Changes to a nanobody modelled against a bacterial YecA family protein

The starting design was a 112-residue nanobody (VHH), seated against a mostly helical surface of its target, a bacterial YecA family protein. Every structure and outcome described here was computed, and none was measured.

Target sequence: MPSGDNALDFATISDIFLAHGSLQSPAFFDGYLCARLALEDISAEDWLGQICAALGVEEPATREDAEKLLAWRSMAKERLDAQEMSFEPLLPDELFSLAERAQSLALWCQGFHEVVGEVDHDQRSRWSTPLQEGVSDIEQLSRIDDDIEESSENENDLFALTEHARMTALMLYVEQHPGQPDVEKPEQSFEEGLKEEGLDGEDGEPRH

Starting nanobody: EVQLVESGGGLVQAGGSLRLSCVASGIILRDHRMAWYRQPPGNERDWVATIWGPAKIYADSVKGRFTVSRDNAKNTLYLQMNSLEPEDTATYYCWDYDSKIWGQGTLVTVSS

This is the structural model for those sequences.
């Protein structure tokens, strides 16, 4: 099911970027944000400052835009904290072409990798083996191009790659936040987590 | 048992083309993340290209010249190499990330 009812979806943030004269992708910054939240719990003030710097402005053009950019961080943090595996990267939904979704996944991985690449090799070597493998996989995914044929097989496969990146981000967050035991147990049935949220995971309202 | 068998290597003049094949048995190749690596004489193995679901990913040194692909009906991974340079001289291996199995390699020599 697409999550197009979310007020802070990919298109909404893209419109803010365009209003500031930027053709940069929100996907890149969402990957960056998720890694910054995981590693250093980036503050709302620092987040807004970094987005404004990337957009080439000192502050957002409107109060409404500022509120949405800050809500973007809050939403990402809340979903990373959630017990229900409800975290979803800010990426284009299936109304976008497969090529555009693949390009956006690559950009998300580039943003995530830019932050993780700052971590000292000795510190990264102490992460769990699954996390080290997932981070290495994100580095590869950051290099994918958009030369992808439209097909139901390729849609399913791209979904699986996106899920892989999503799980890696969650794994990094959980390992860096050891004081949250509920999040440390993602091994609860994947199906059980989805059932508890119903339709309304990130959708918020009744899921139907 | 998983086996990967490369073929198609040989001697080629600079600027020429070759197509390598890697036939897989014991796996359904479409379901696996597969890659090509190469080992220049006296050096370590270098990553060349990966095919992972719909994604095709290339090292900077070969991007635009090499194309990875697969034929699911033949369970075969391919590497099309165009505009070959002497620096492309190496033994080429296919690699299955999921089973962690290498092929035996096929030698490519690019004469200057």
């Amino acid at each position: 099911m697409p999550s197009g009812d979310n007020a802070l979806d990919f298109a909404t943030i893209s419109d803010i970027f365009l209003a500031h004269g930027s053709l940069q992708s929100p996907a890149f910054f969402d990957g960056y944000l998720c890694a910054r939240l995981a590693l250093e719990d980036i503050s709302a003030e620092d987040w807004l400052g970094q987005i404004c710097a990337a957009l080439g402005v000192e502050e957002p053009a409107t109060r409404e835009d500022a509120e949405k950019l800050l809500a973007w961080r809050s939403m990402a943090k809340e979903r990373l904290d959630a017990q229900e595996m409800s975290f979803e990267p800010l990426l284009p939904d299936e109304l976008f072409s497969l090529a555009e979704r693949a390009q956006s996944l690559a950009l998300w991985c580039q943003g995530f990798h830019e932050v993780v690449g700052e971590v000292d090799h000795d510190q990264r070597s102490r992460w769990s083996t699954p996390l080290q493998e997932g981070v290495s996989d994100i580095e590869q995914l950051s290099r994918i191009d958009d030369d992808i044929e439209e097909s139901s097989e390729n849609e399913n496969d791209l979904f699986a790659l996106t899920e892989h990146a999503r799980m890696t981000a969650l794994m990094l967050y959980v390992e860096q936040h050891p004081g949250q035991p509920d999040v440390e147990k993602p091994e609860q049935s994947f199906e059980e987590g989805l059932k508890e949220e119903g339709l309304d995971g990130e959708d918020g309202e009744p899921r139907h | 048992e998983v086996q990967l068998v490369e073929s198609g290597g040989g001697l080629v003049q600079a600027g020429g083309s070759l197509r390598l094949s890697c036939v897989a048995s014991g796996i359904i190749l479409r379901d696996h993340r597969m890659a090509w690596y190469r080992q220049p004489p006296g050096n370590e193995r270098d990553w060349v290209a990966t095919i992972w679901g719909p994604a095709k990913i290339y090292a900077d040194s070969v991007k635009g010249r090499f194309t990875v692909s697969r034929d699911n009906a033949k369970n075969t991974l391919y590497l099309q190499m165009n505009s070959l340079e002497p620096e492309d001289t190496a033994t080429y291996y296919c690699w299955d990330y999921d089973s962690k199995i290498w092929g035996q390699g096929t030698l490519v020599t690019v004469s200057s």

Numbering runs sequentially along each chain and follows no antibody scheme. The binder's CDR2 supplied most of the initial packing: Trp52, Pro54, Ala55 and Ile57 covered a target patch that included Leu141, Ile144, Ile148, Leu158 and Leu161. Framework Trp47 rested on target Arg143, Arg33 in CDR1 formed a salt bridge with target Asp137, and Tyr97 in CDR3 hydrogen-bonded to target Gln140. Each mutant was compared with the parent sequence, meaning the best binder at that point.

Mutant 1. The change p.Thr50Asp replaced a CDR2 threonine that only grazed target Gln140. The mutant scored below the parent sequence. It could not be placed reliably on the target, so any explanation is tentative, but an added carboxylate may have been unwelcome near this acidic surface.

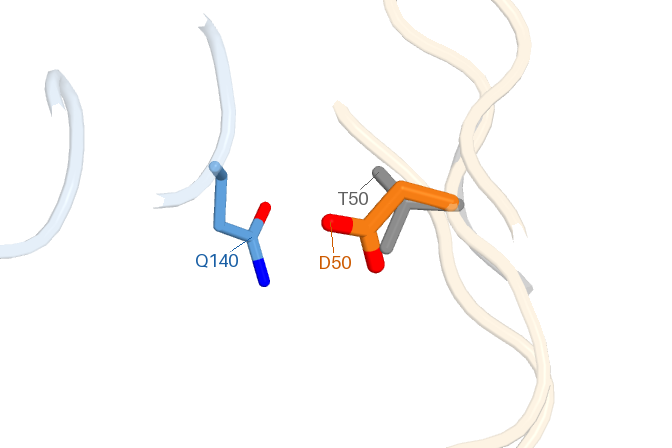
Close-up of p.Thr50Asp laid onto the parent pose, with the old side chain gray, the new one orange and target Gln140 blue. These views use one predicted model apiece and draw its polar contacts as dashes; only those that persist from model to model count as bonds in the text.

Mutant 2. In p.Trp52Asp, a short acid replaced the CDR2 indole that lay against target Asp137, Leu141, Leu161 and His164. Predicted affinity fell. No dependable binding geometry emerged, and aspartate probably could not cover the two leucines as the broad ring had.

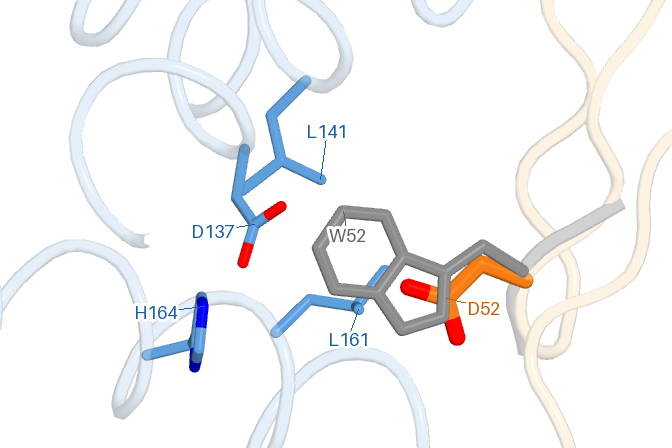
The p.Trp52Asp mutant laid onto the parent pose, beside target Asp137, Leu141, Leu161 and His164.

Mutant 3. The pair p.Arg33Ile + p.Tyr97Asn altered the binder's salt-bridge partner for target Asp137 and its hydrogen-bond partner for target Gln140. The predicted effect was negative, and the modelled placement was uncertain. Loss of polar anchoring was a plausible cause, although the two contributions could not be separated.

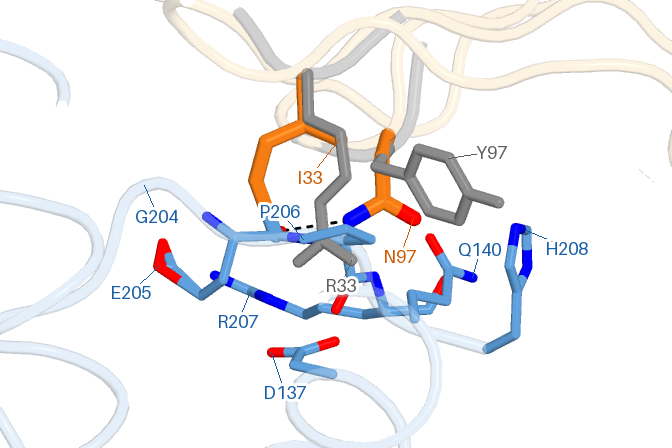
Close-up of p.Arg33Ile + p.Tyr97Asn with target Asp137, Gln140 and Gly204 through His208.

Mutant 4. With p.Trp52Met, a flexible nonpolar chain took the place of the ring contacting target Asp137, Leu141, Leu161 and His164. This mutant was inferior by the score and lacked a trustworthy pose. Together with the aspartate result, this suggested that the site called for tryptophan's size and flat shape as well as its hydrophobicity.

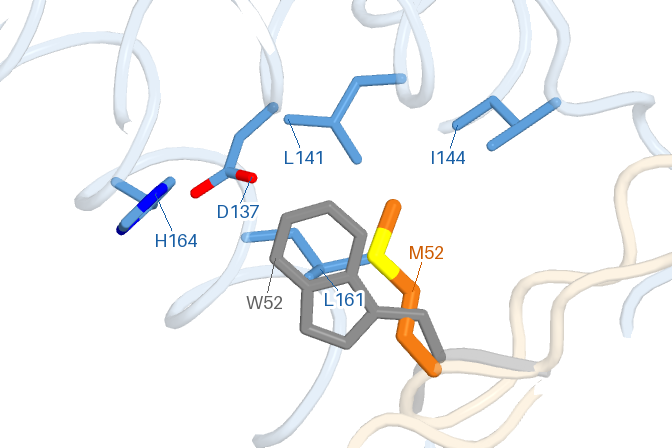
The p.Trp52Met mutant overlaid on the parent pose, among target Asp137, Leu141, Ile144, Leu161 and His164.

Mutant 5. The single change p.Arg33Tyr put a neutral aromatic residue where arginine had paired with target Asp137. Predicted affinity dropped, and the binder's position was left unresolved. Tyrosine can donate a hydrogen bond but cannot form that salt bridge, so the charge likely mattered.

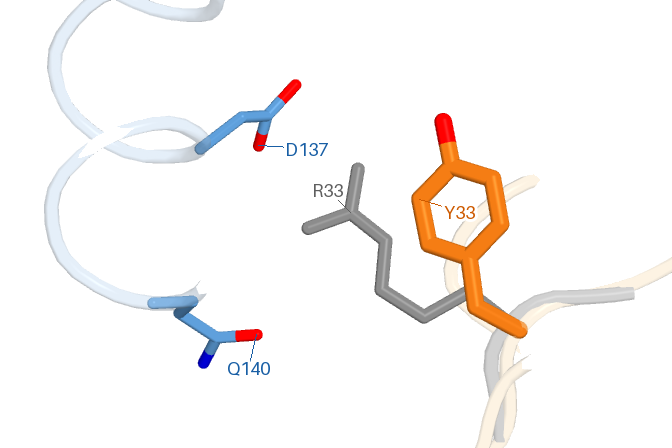
The p.Arg33Tyr mutant laid onto the parent pose, near target Asp137 and Gln140.

Mutant 6. In p.Arg33Gly + p.Tyr97Asp, the residues bonded to target Asp137 and Gln140 became glycine and aspartate, respectively. The mutant scored below the parent sequence, which was still the starting design. No convincing complex was obtained. Removing a positive charge while adding a negative one presumably suited the acidic site poorly.

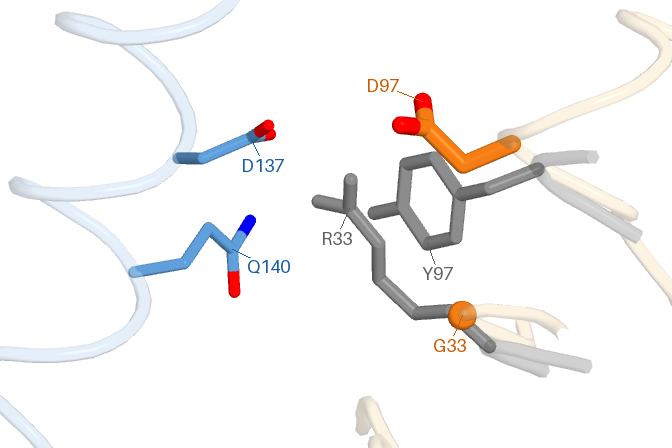
Close-up of p.Arg33Gly + p.Tyr97Asp with target Asp137 and Gln140.

Mutant 7. The change p.Pro54Phe replaced a CDR2 proline nestled against target Ile148, Asn154, Asp157 and Leu158. Predicted affinity rose sharply, and the mutant became the parent sequence. Phe54 kept those neighbours, reached target Ala102 and Leu161, and made a backbone hydrogen bond to Asp157. Elsewhere, binder Thr50 gained a hydrogen bond to target Gln140 and binder Tyr58 a backbone hydrogen bond to target Arg143, while binder Ile57 lost touch with target Ile144. The larger ring probably filled a hydrophobic hollow that proline had only partly occupied.

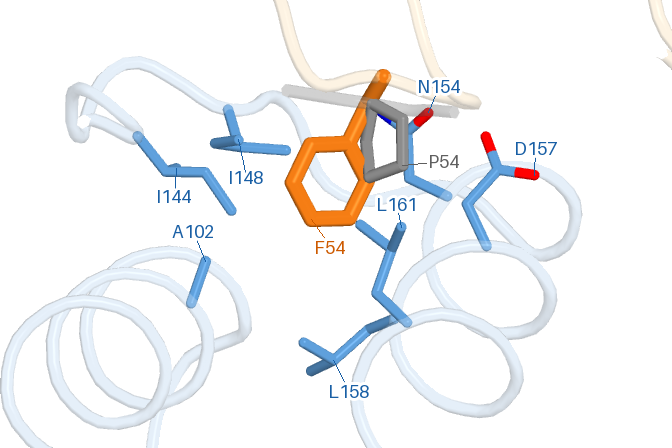
Close-up of p.Pro54Phe among target Ala102, Ile144, Ile148, Asn154, Asp157, Leu158 and Leu161.

Mutant 8. Next, p.Gly53Ser added a small side chain to a CDR2 position that just brushed target Asp157. The predicted effect was strongly negative. Ser53 pressed against Asp157, but binder Phe54 lost its backbone hydrogen bond to that residue. The loop may have needed glycine's compactness or backbone freedom here.

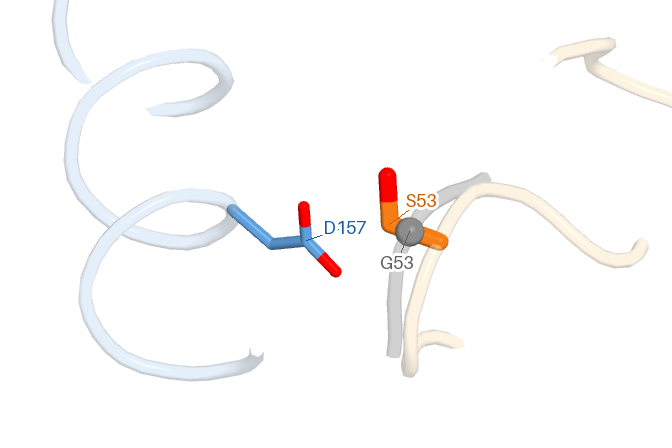
Close-up of p.Gly53Ser beside target Asp157.

Mutant 9. The pair p.Ile57Leu + p.Ser99Asn changed a CDR2 residue lying on target Gln140 and Arg143, along with a CDR3 residue that had no persistent contact. It scored above the parent sequence, and both changes were carried forward. Leu57 retained those partners and regained target Ile144, whereas Asn99 remained unengaged. Leucine's different branching offered a plausible explanation, but neither change was tested alone.

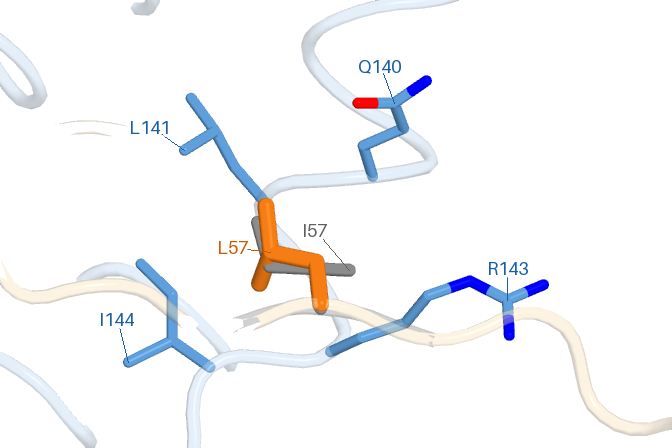
The p.Ile57Leu site, with the old binder laid onto the new pose, beside target Gln140, Leu141, Arg143 and Ile144.

Mutant 10. With p.Ala59Arg, a long basic side chain replaced a CDR2 alanine in marginal contact with target Arg143. The mutant was far inferior by the score. Arg59 found no steady partner and the pose shifted: binder Leu57 and Tyr58 lost their interactions with target Arg143, and binder Arg30 lost its packing against target Glu153. Crowding or repulsion between the new arginine and Arg143 may have displaced the binder.

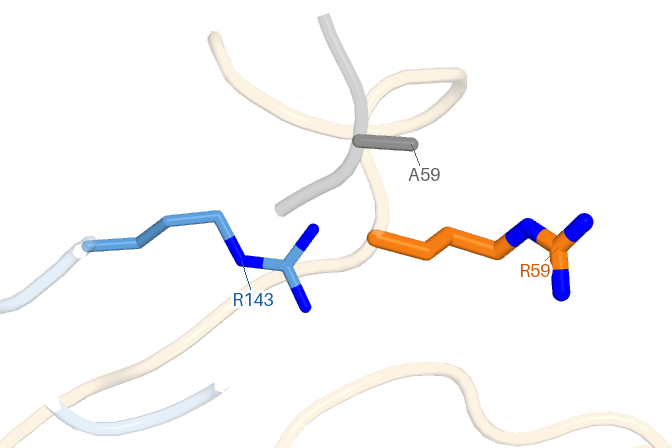
Close-up of p.Ala59Arg beside target Arg143.

Mutant 11. The change p.Gly53His introduced an imidazole ring at the glycine that skimmed target Asp157. Predicted affinity fell steeply. His53 hydrogen-bonded to Asp157 and packed against it and target Ala160 and Leu161, while binder Trp95 reached target Glu205. However, the binder moved, breaking its Trp47 packing with target Gln140 and Arg143 and its Thr50 hydrogen bond to Gln140. As with serine, new local contacts seemed to come at the expense of established ones.

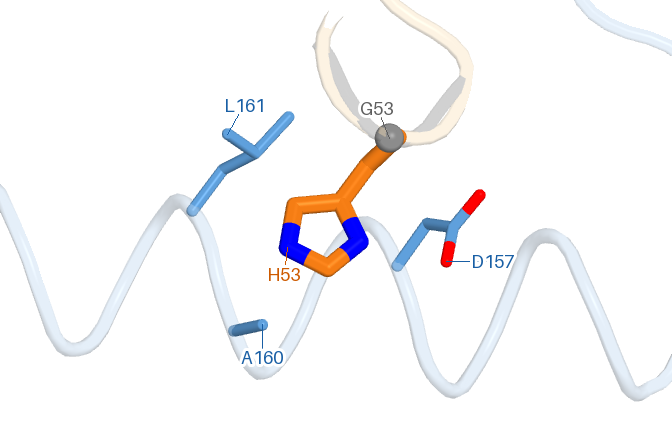
The p.Gly53His site, with the old binder laid onto the new pose, near target Asp157, Ala160 and Leu161.

Mutant 12. In p.Arg33Gln + p.Lys100Asp, both original residues held salt bridges, Arg33 to target Asp137 and CDR3 Lys100 to target Glu133. The mutant scored far below the parent sequence and yielded no reliable arrangement. Neutralising one charge and reversing the other probably undermined the attraction to these acids, though each change's share was unknown.

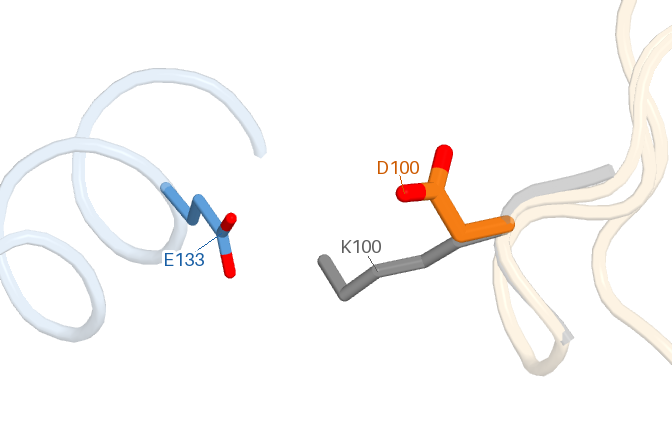
The p.Lys100Asp site, with the mutant laid onto the parent pose, beside target Glu133.

Mutant 13. The pair p.Arg30Lys + p.Phe54Tyr made two conservative changes. Arg30 in CDR1 had formed salt bridges with target Glu153 and Asp157, and Phe54 had occupied the hollow around target Ala102, Ile148 and Leu158. The predicted effect was large and negative. Lys30 held no lasting contact, while Tyr54 kept the ring's partners except target Asn154. The pose shifted, and target Arg143 lost its hydrogen bond with binder Tyr58 and its salt bridge with binder Asp60. Lysine's shorter reach, a hydroxyl in a nonpolar hollow, or both could have been responsible.

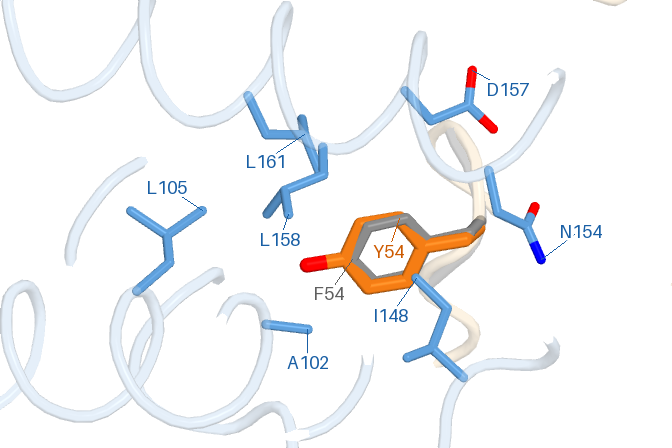
The p.Phe54Tyr site, with the old binder laid onto the new pose, among target Ala102, Leu105, Ile148, Asn154, Asp157, Leu158 and Leu161.

Mutant 14. The change p.Ile28Thr made a CDR1 residue with no steady target partner smaller and more polar. Predicted affinity was essentially unchanged, and the parent sequence was retained. Thr28 was likewise unengaged, consistent with a position outside the interface.

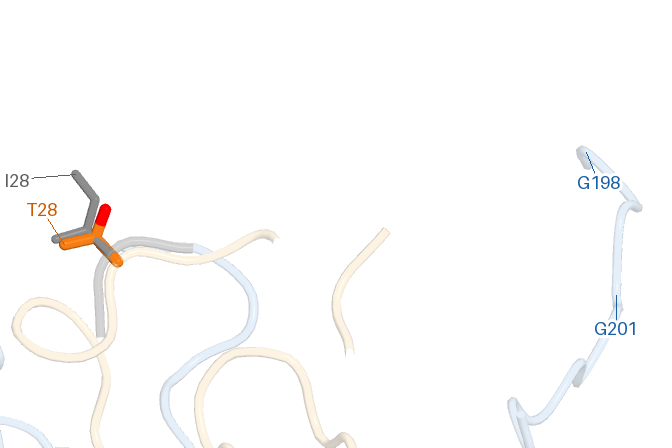
Close-up of p.Ile28Thr with target Gly198 and Gly201.

Mutant 15. In p.Tyr97Arg, a basic residue replaced the CDR3 tyrosine that hydrogen-bonded to target Gln140. The mutant was superior by the score and was kept. Arg97 lay against target Glu133 and formed salt bridges with Glu133 and Asp137. The pose shifted, and binder Leu57 also reached target Leu141. Pairing with two acids apparently outweighed the lost hydrogen bond.

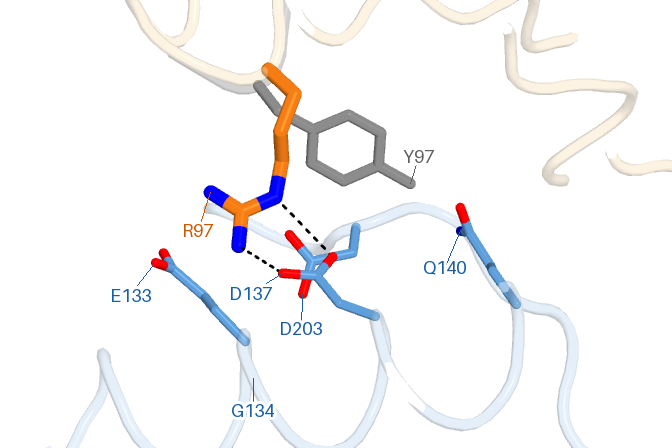
Close-up of p.Tyr97Arg with target Glu133, Gly134, Asp137, Gln140 and Asp203.

The best design overall carried p.Pro54Phe + p.Ile57Leu + p.Tyr97Arg + p.Ser99Asn. It scored far above the starting design, and its interface was predicted with confidence.

Final nanobody: EVQLVESGGGLVQAGGSLRLSCVASGIILRDHRMAWYRQPPGNERDWVATIWGFAKLYADSVKGRFTVSRDNAKNTLYLQMNSLEPEDTATYYCWDRDNKIWGQGTLVTVSS

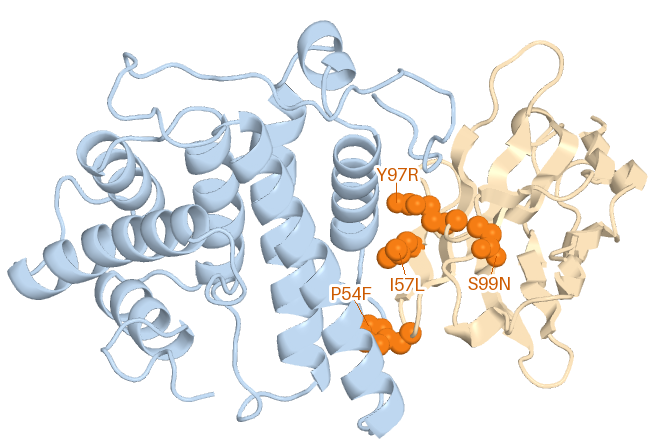
The whole final complex, with the target pale blue, the binder pale orange and side chains differing from the start as orange spheres.

For this target, the predictions favored a hydrophobic CDR2 centre: tryptophan at binder position 52 over target Leu141 and Leu161, phenylalanine at 54 beside target Ile148 and Leu158, and probably leucine at 57 against target Ile144. Around it they favored long basic side chains facing target acids, with binder Arg33, Arg97 and Lys100 at the Glu133 and Asp137 patch, and Arg30 at Glu153 and Asp157. Binder Trp47, Thr50, Tyr58 and Asp60 held the target's Gln140 and Arg143 edge, and binder Lys63 paired with target Asp145. The predictions argued for keeping glycine at 53 and against arginine at 59, a smaller residue at 52, an acid at 50, or removal of the positive charges facing the acidic patches. Extra contacts were not enough when they displaced the surrounding interactions.